# Reading a minibinder's interface with SdhE

The binder covers a mostly helical patch near the N terminus of the FAD assembly factor SdhE from Neisseriales, where a tryptophan and an isoleucine lie among charged side chains.

Target sequence: MTSYDPIELKRIRWRSRRGLLELDLVLEKFFAGPFDQLAPAEIEAYRRVLDLPDTDFLDIVNGKADLEDPEEMAIIAILRSL

Starting binder, a 65-residue helical minibinder: HMSEAQRVERNRRRAIALIEYLKRIDPGNAALYDAMRRDAMAETSGDQLQALVMLLTEIINWLLN

Modelled complex:
């Protein structure tokens, strides 16, 4: 069974505070439960989503644009539901 | 009293020092530590840099115990 690197997990959590209140509130809810239910491949998709610039990330979470990658969009669907 | 800019720069220096130490004791993760060094260089929030210092300290403690 494949697990996700624990040091990478620590960095992911740190990177999930972006300094935009609206986005940070969504991500806080994400880490309150949903993140812990992700499989390793889903965690990796979320890691790639964190590479978005802050304003693009917020626009996508707010439904103003979509990503092309289905794995990343599955993560976005979760974030949009919070 | 330390200004916010002085606090930001102090926390950045602390984060960089811890990252360089981690690269020496845990060279197998050097690429990850290099990414975190870039994070520290780009970050402008003193609170976020302090959180990074705490995280790096946590990793060190975890590796040494």
């Amino acid at each position: 069974m494949t697990s996700y690197d624990p040091i990478e997990l620590k960095r992911i959590r740190w990177r999930s505070r972006r300094g935009l209140l609206e986005l940070d509130l969504v991500l806080e809810k994400f880490f309150a439960g949903p993140f812990d239910q992700l499989a390793p491949a889903e965690i990796e998709a979320y890691r790639r989503v964190l590479d978005l610039p802050d304003t693009d990330f917020l626009d996508i979470v707010n439904g103003k644009a979509d990503l092309e990658d289905p794995e990343e969009m599955a993560i976005i669907a979760i974030l949009r539901s919070l | 009293h330390m200004s916010e800019a002085q606090r930001v720069e102090r926390n950045r220096r602390r984060a960089i020092a811890l990252i360089e130490y981690l690269k020496r004791i845990d060279p197998g993760n050097a690429a990850l530590y290099d990414a975190m060094r870039r994070d520290a260089m780009a970050e402008t929030s003193g609170d976020q840099l302090q959180a990074l210092v705490m995280l790096l300290t946590e990793i060190i403690n975890w590796l040494l115990n």

The binder's second and third helices face the stretch from target Asp5 to Arg17. All structures and binding effects described here are computed, not measured. Each variant is built on, and compared with, the parent sequence, meaning the best design so far. Every change is in the binder.

## p.Ala35Asp, p.Gln48Leu and p.Glu58Asp

Binder Ala35 grazes target Arg11, Gln48 hydrogen-bonds to the backbone of target Trp14 and Arg17, and Glu58 forms a salt bridge with target Lys10. Together, the changes are predicted to weaken binding greatly. No reliable complex emerges, and their effects cannot be separated.

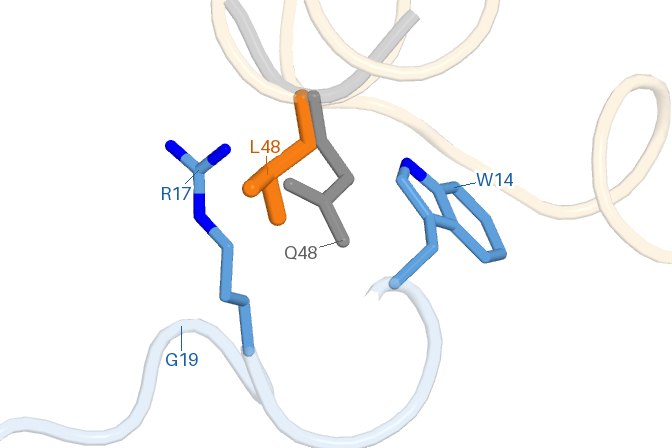
The p.Gln48Leu site, with the old side chain gray, the new one orange, and target Trp14, Arg17 and Gly19 blue. Throughout, dashed lines are the polar contacts of just the one model drawn; only those that persist from model to model count as bonds in the text.

## p.Glu43Arg

Glu43, in a binder loop, only brushes target Trp14. Reversing its charge is computed to be highly unfavorable. The binder's placement becomes uncertain, perhaps because nearby target arginines repel the new one.

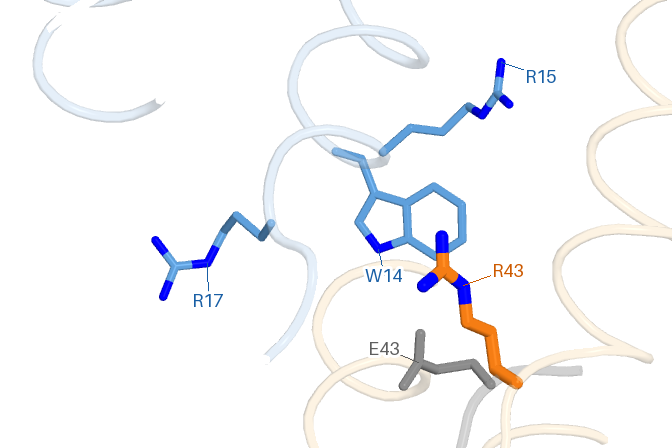
The p.Glu43Arg site with target Trp14, Arg15 and Arg17.

## p.Gln48Arg

Besides bonding to the target backbone, Gln48 in binder helix 3 rests against target Trp14. Arginine leaves predicted binding about the same and is not retained. It preserves these interactions and adds packing against target Arg17, suggesting that either flexible hydrogen-bond donor can serve.

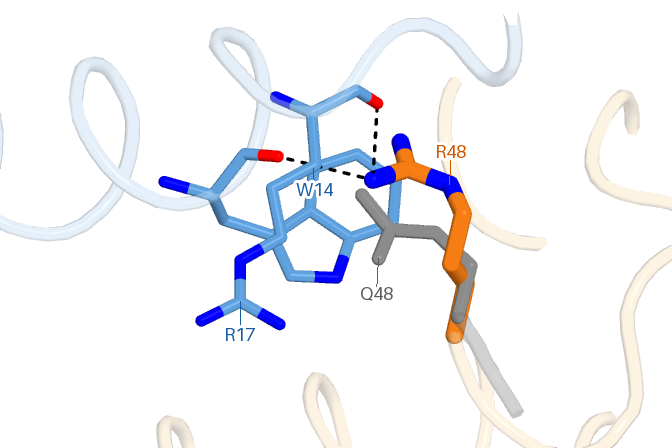
The p.Gln48Arg site with target Trp14 and Arg17.

## p.Asn29Met

Binder loop residue Asn29 lightly touches target Asp5 and Ile7. With methionine, the modelled interface deteriorates sharply. No dependable arrangement remains; a nonpolar side chain may be a poor neighbor for the aspartate.

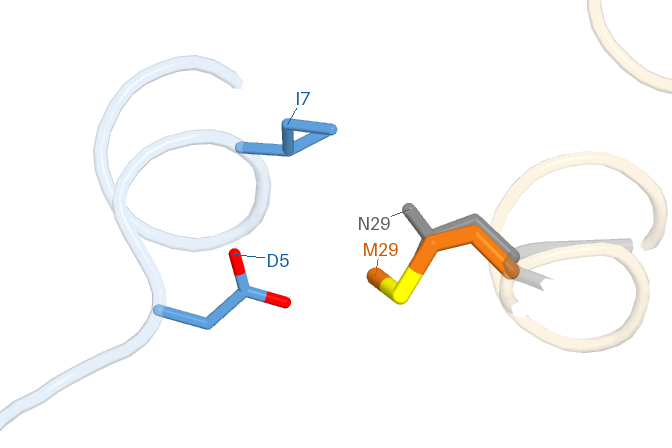
The p.Asn29Met site with target Asp5 and Ile7.

## p.Asp39Tyr

From binder helix 2, Asp39 forms a salt bridge with target Arg11 and lies against target Trp14. Tyrosine is expected to hurt badly. The binder has no clear docking position, plausibly because a bulky neutral ring cannot replace the charge pair.

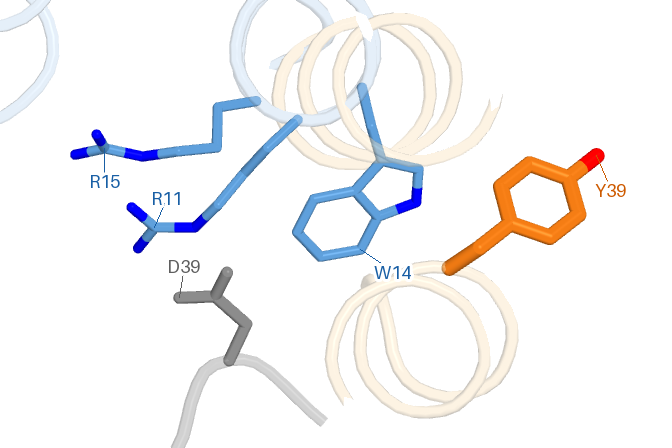
The p.Asp39Tyr variant overlaid on the parent pose, with target Arg11, Trp14 and Arg15.

## p.Ala51Val

Ala51 in binder helix 3 scarcely reaches target Trp14. Valine is roughly equivalent by the score, so alanine stays. Both valine and binder Glu43 now pack against that tryptophan, showing that added contact need not bring a predicted gain.

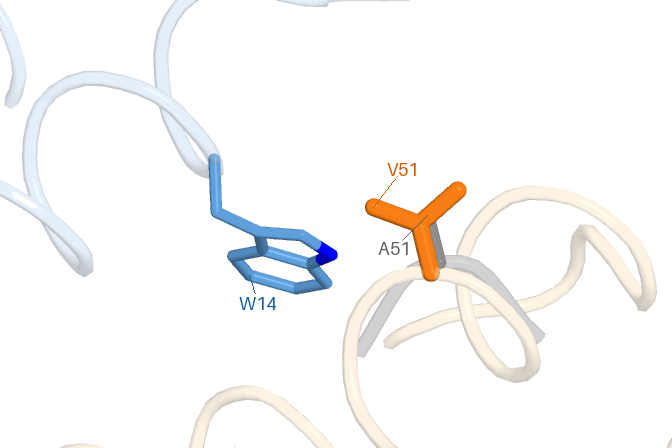
The p.Ala51Val site with target Trp14.

## p.Gln48Arg and p.Glu58Gln

In helix 3, binder Gln48 bonds to the target backbone and Glu58 pairs with target Lys10. The combination is predicted to weaken binding. Arg48 keeps the hydrogen bonds, but Gln58 hardly meets the lysine. Since p.Gln48Arg alone is neutral, the lost salt bridge is the likely cost.

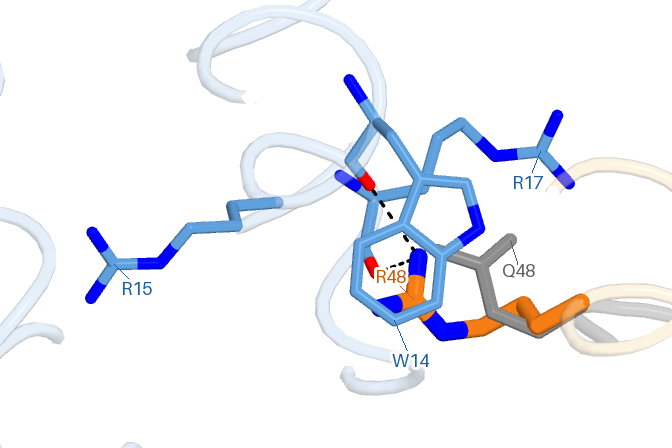
The p.Gln48Arg site with target Trp14, Arg15 and Arg17.

## p.Gln48Trp and p.Leu52Asp

Binder Gln48 and Leu52 both lean on target Trp14. This variant is far inferior by the score and yields no trustworthy complex. Lost hydrogen bonds, a carboxylate against the aromatic ring, or both could be responsible.

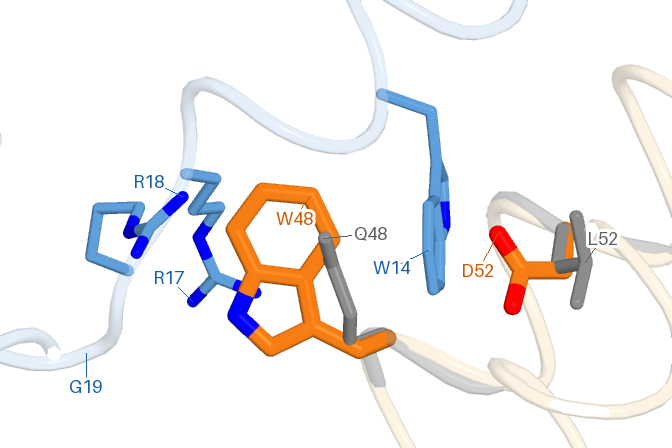
The p.Gln48Trp and p.Leu52Asp sites overlaid on the parent pose, with target Trp14, Arg17, Arg18 and Gly19.

## p.Tyr21Arg and p.Asn29Arg

Tyr21 in binder helix 1 has no consistent target contact, while Asn29 skims target Asp5 and Ile7. The two arginines are computed to be strongly unfavorable together. Docking becomes uncertain, which those sparse original contacts do not explain.

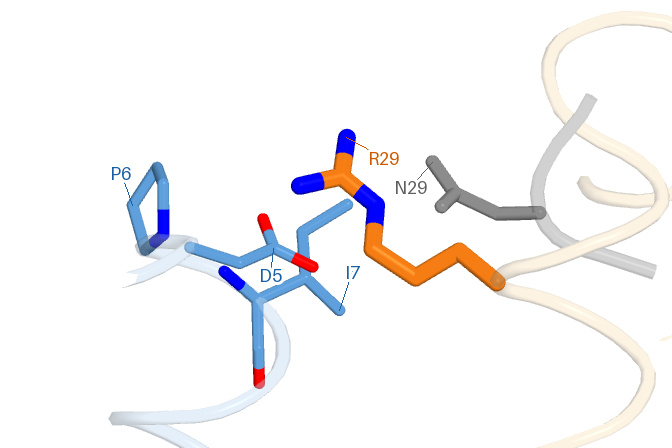
The p.Asn29Arg site overlaid on the parent pose, with target Asp5, Pro6 and Ile7.

## p.Gln48Tyr

Here binder Gln48, with its bonds to target Trp14 and Arg17, is replaced alone. Tyrosine is predicted to weaken binding severely. No convincing complex forms; a rigid ring probably cannot reach the target backbone as glutamine and arginine do.

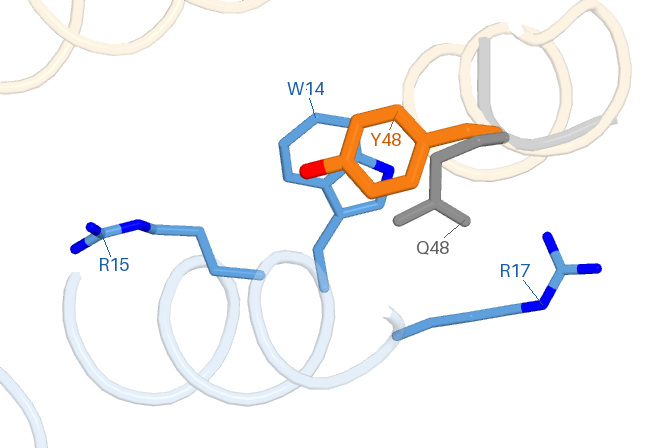
The p.Gln48Tyr variant overlaid on the parent pose, with target Trp14, Arg15 and Arg17.

## p.Leu55Gln

Leu55 in binder helix 3 sits against target Lys10 and Trp14. The modelled interface deteriorates greatly with glutamine. The binder's position is unresolved, possibly because a polar amide extends into a largely nonpolar contact.

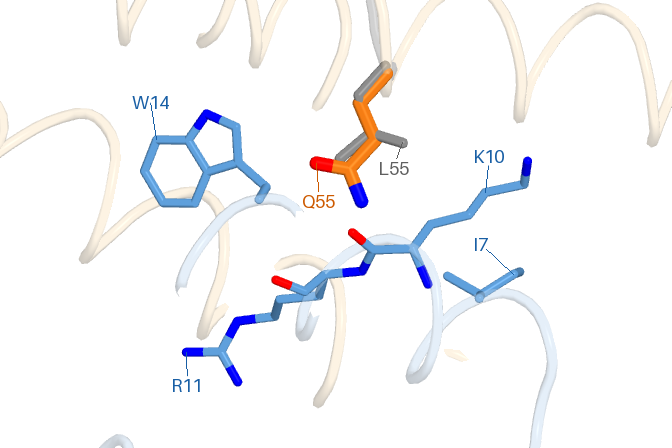
The p.Leu55Gln variant overlaid on the parent pose, with target Ile7, Lys10, Arg11 and Trp14.

## p.Tyr33His, p.Glu43Pro and p.Leu52Phe

Binder Tyr33 grazes target Ile7, while Glu43 brushes target Trp14 and Leu52 packs against it. These changes are expected to hurt substantially. No reliable placement is found. Proline might distort the loop or phenylalanine crowd the tryptophan, but neither is tested alone.

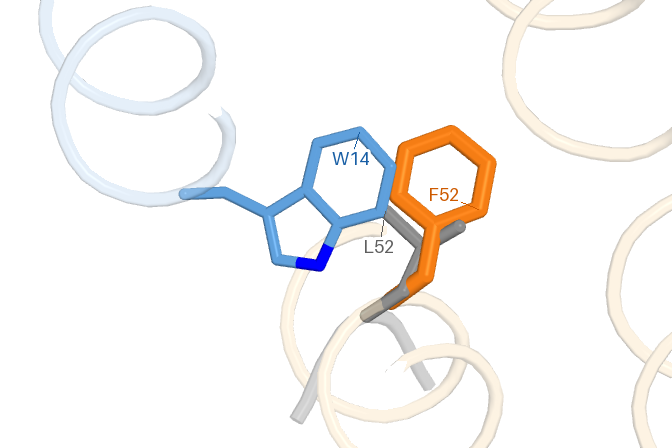
The p.Leu52Phe site with target Trp14.

## p.Tyr33Glu and p.Ala35Arg

In binder helix 2, Tyr33 and Ala35 make glancing contact with target Ile7 and Arg11, respectively. The pair of changes is computed to be very unfavorable. The complex is poorly defined; repulsion between arginines or lost packing within the binder might contribute.

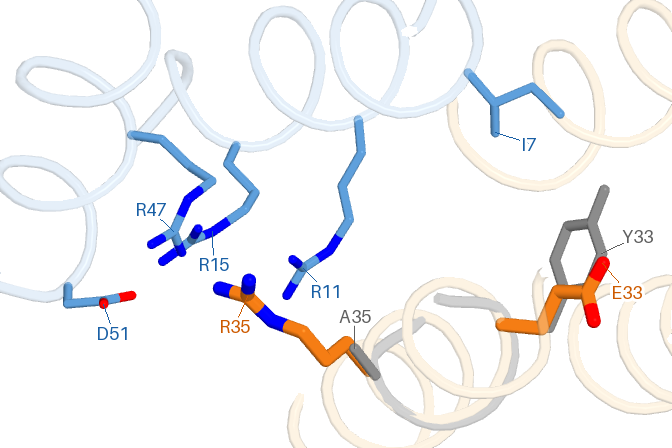
The p.Tyr33Glu and p.Ala35Arg sites overlaid on the parent pose, with target Ile7, Arg11, Arg15, Arg47 and Asp51.

## p.Met36Val

Met36 in binder helix 2 lies against target Arg11. Valine is inferior by the score. It still touches the arginine, but a short branched side chain probably covers it less well than flexible methionine.

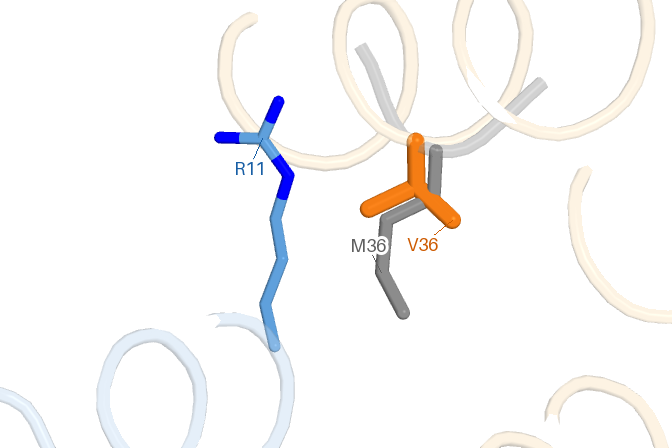
The p.Met36Val site with target Arg11.

## p.Leu55Thr

Binder Leu55 contacts target Lys10 and Trp14. Threonine is predicted to strengthen binding and enters the parent sequence. It retains only the lysine contact, so the contacts do not explain the gain. Being shorter than glutamine, it may avoid burying its polar group.

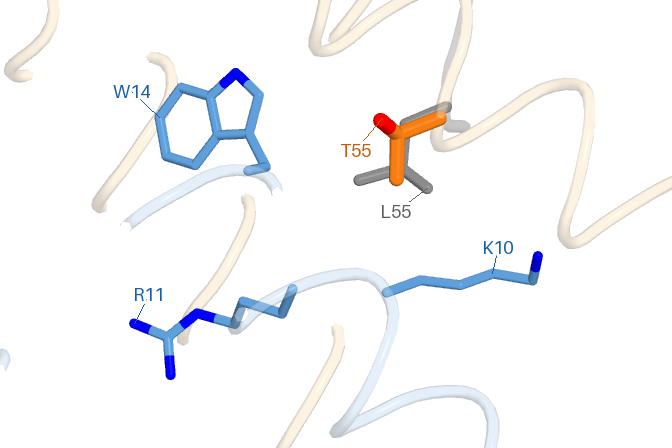
The p.Leu55Thr site with target Lys10, Arg11 and Trp14.

## p.Glu43Gly and p.Leu52Arg

Binder Glu43 lies at the edge of target Trp14, and Leu52 presses against it. With both replaced, the modelled interface deteriorates drastically. No stable placement is predicted, perhaps because glycine loosens the loop or arginine brings positive charge to an already basic patch.

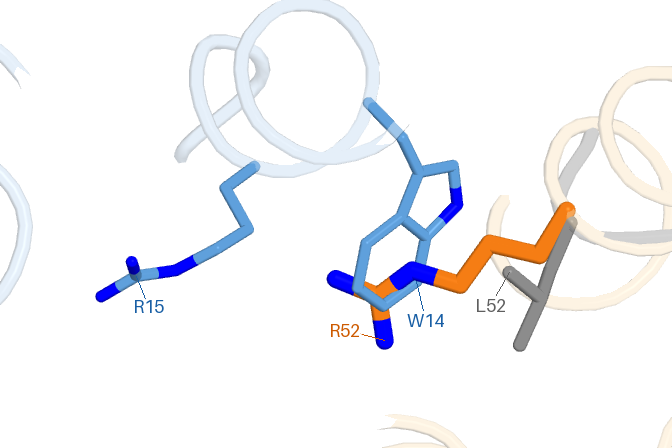
The p.Leu52Arg site overlaid on the parent pose, with target Trp14 and Arg15.

## p.Asn29Arg and p.Thr55Leu

Binder Asn29 just reaches target Asp5 and Ile7, and Thr55 rests on target Lys10. The pair is computed to be favorable and is carried forward. Arg29 forms a salt bridge with the aspartate and packs against the isoleucine, while Leu55 regains target Trp14. With leucine restored, only Arg29 differs from the start, so it accounts for the advantage over that design, probably through its charge pair.

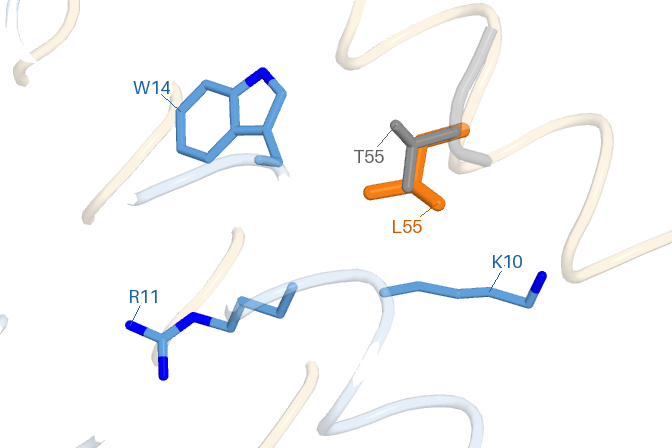
The p.Thr55Leu site with target Lys10, Arg11 and Trp14.

## p.Glu9Arg

Glu9 in binder helix 1 makes no lasting contact with the target. Arginine is expected to help and joins the parent sequence. It has no lasting contact either, although binder Glu43 now packs against target Trp14. The effect is presumably indirect.

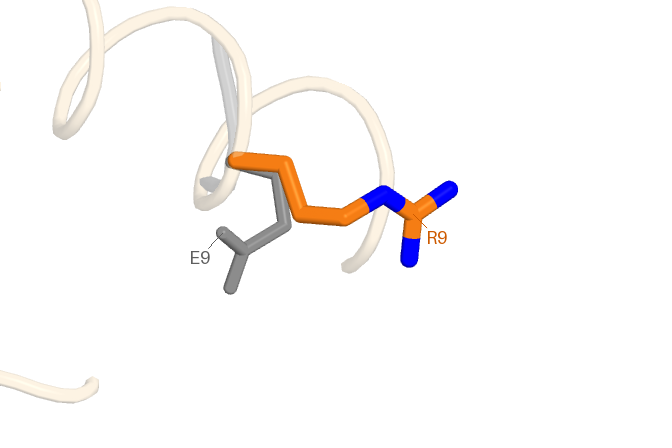
The p.Glu9Arg site, with no target residue close enough to draw.

## p.Tyr21Arg, p.Ile59Val and p.Trp62Glu

Binder Tyr21 lacks a regular target partner; in helix 3, Ile59 touches target Ile7 and Lys10, and Trp62 touches target Pro6. The variant is superior by the score, and all three changes are kept. Arg21 stays off the interface, Val59 preserves both contacts, and Glu62 forms a salt bridge with target Lys10. That bridge is a plausible cause, though no change is isolated. Binder Arg21 and Arg29, so unfavorable together earlier, now coexist, suggesting that the surrounding sequence matters.

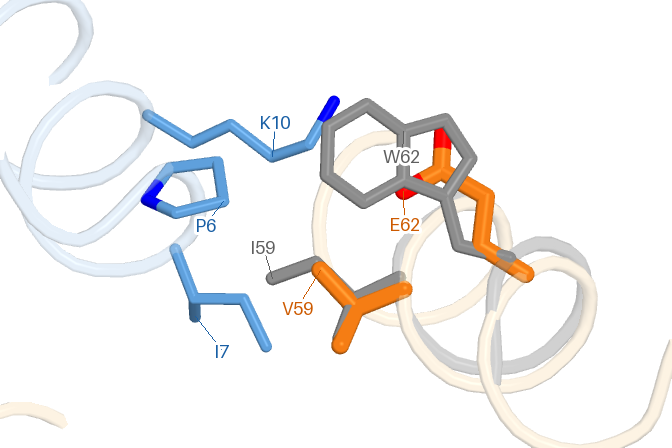
The p.Ile59Val and p.Trp62Glu sites with target Pro6, Ile7 and Lys10.

## What this target wants from a binder

The best design carries p.Glu9Arg, p.Tyr21Arg, p.Asn29Arg, p.Ile59Val and p.Trp62Glu. It is far superior to the start by the score, and its interface is confidently predicted.

Final sequence: HMSEAQRVRRNRRRAIALIERLKRIDPGRAALYDAMRRDAMAETSGDQLQALVMLLTEVINELLN

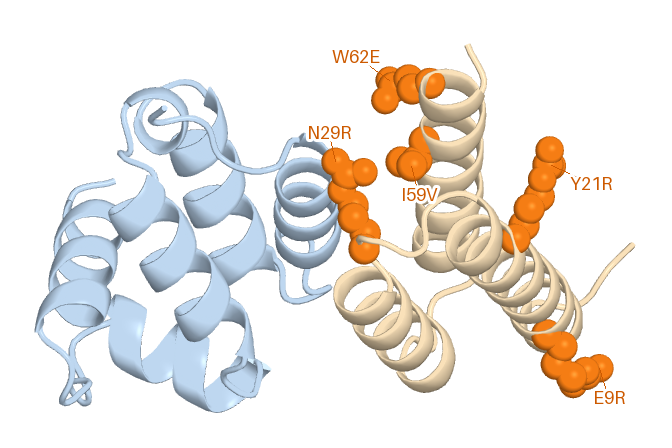
The final complex, with the target pale blue, the binder pale orange, and side chains that differ from the start as orange spheres.

The predictions favor a nonpolar center bordered by complementary charges. Binder Leu52 and Leu55 cover target Trp14, binder Leu32 and Val59 meet target Ile7, and binder Met36 lies along target Arg11, where valine does less well. Binder position 55 also accepts threonine, which outranks leucine in the starting background, but not glutamine.

Around that center, the models prefer acidic binder side chains at position 39 for target Arg11 and at 58, and possibly 62, for target Lys10. They favor arginine at binder position 29 for target Asp5, and a flexible donor at 48, glutamine or arginine, for the backbone of target Trp14 and Arg17.

In the binder, the predictions argue against tyrosine at 39 or 48, methionine at 29, arginine at 43 and losing the charge at 58. Charged or aromatic replacements for Leu52 also look risky, although they appear only alongside other changes.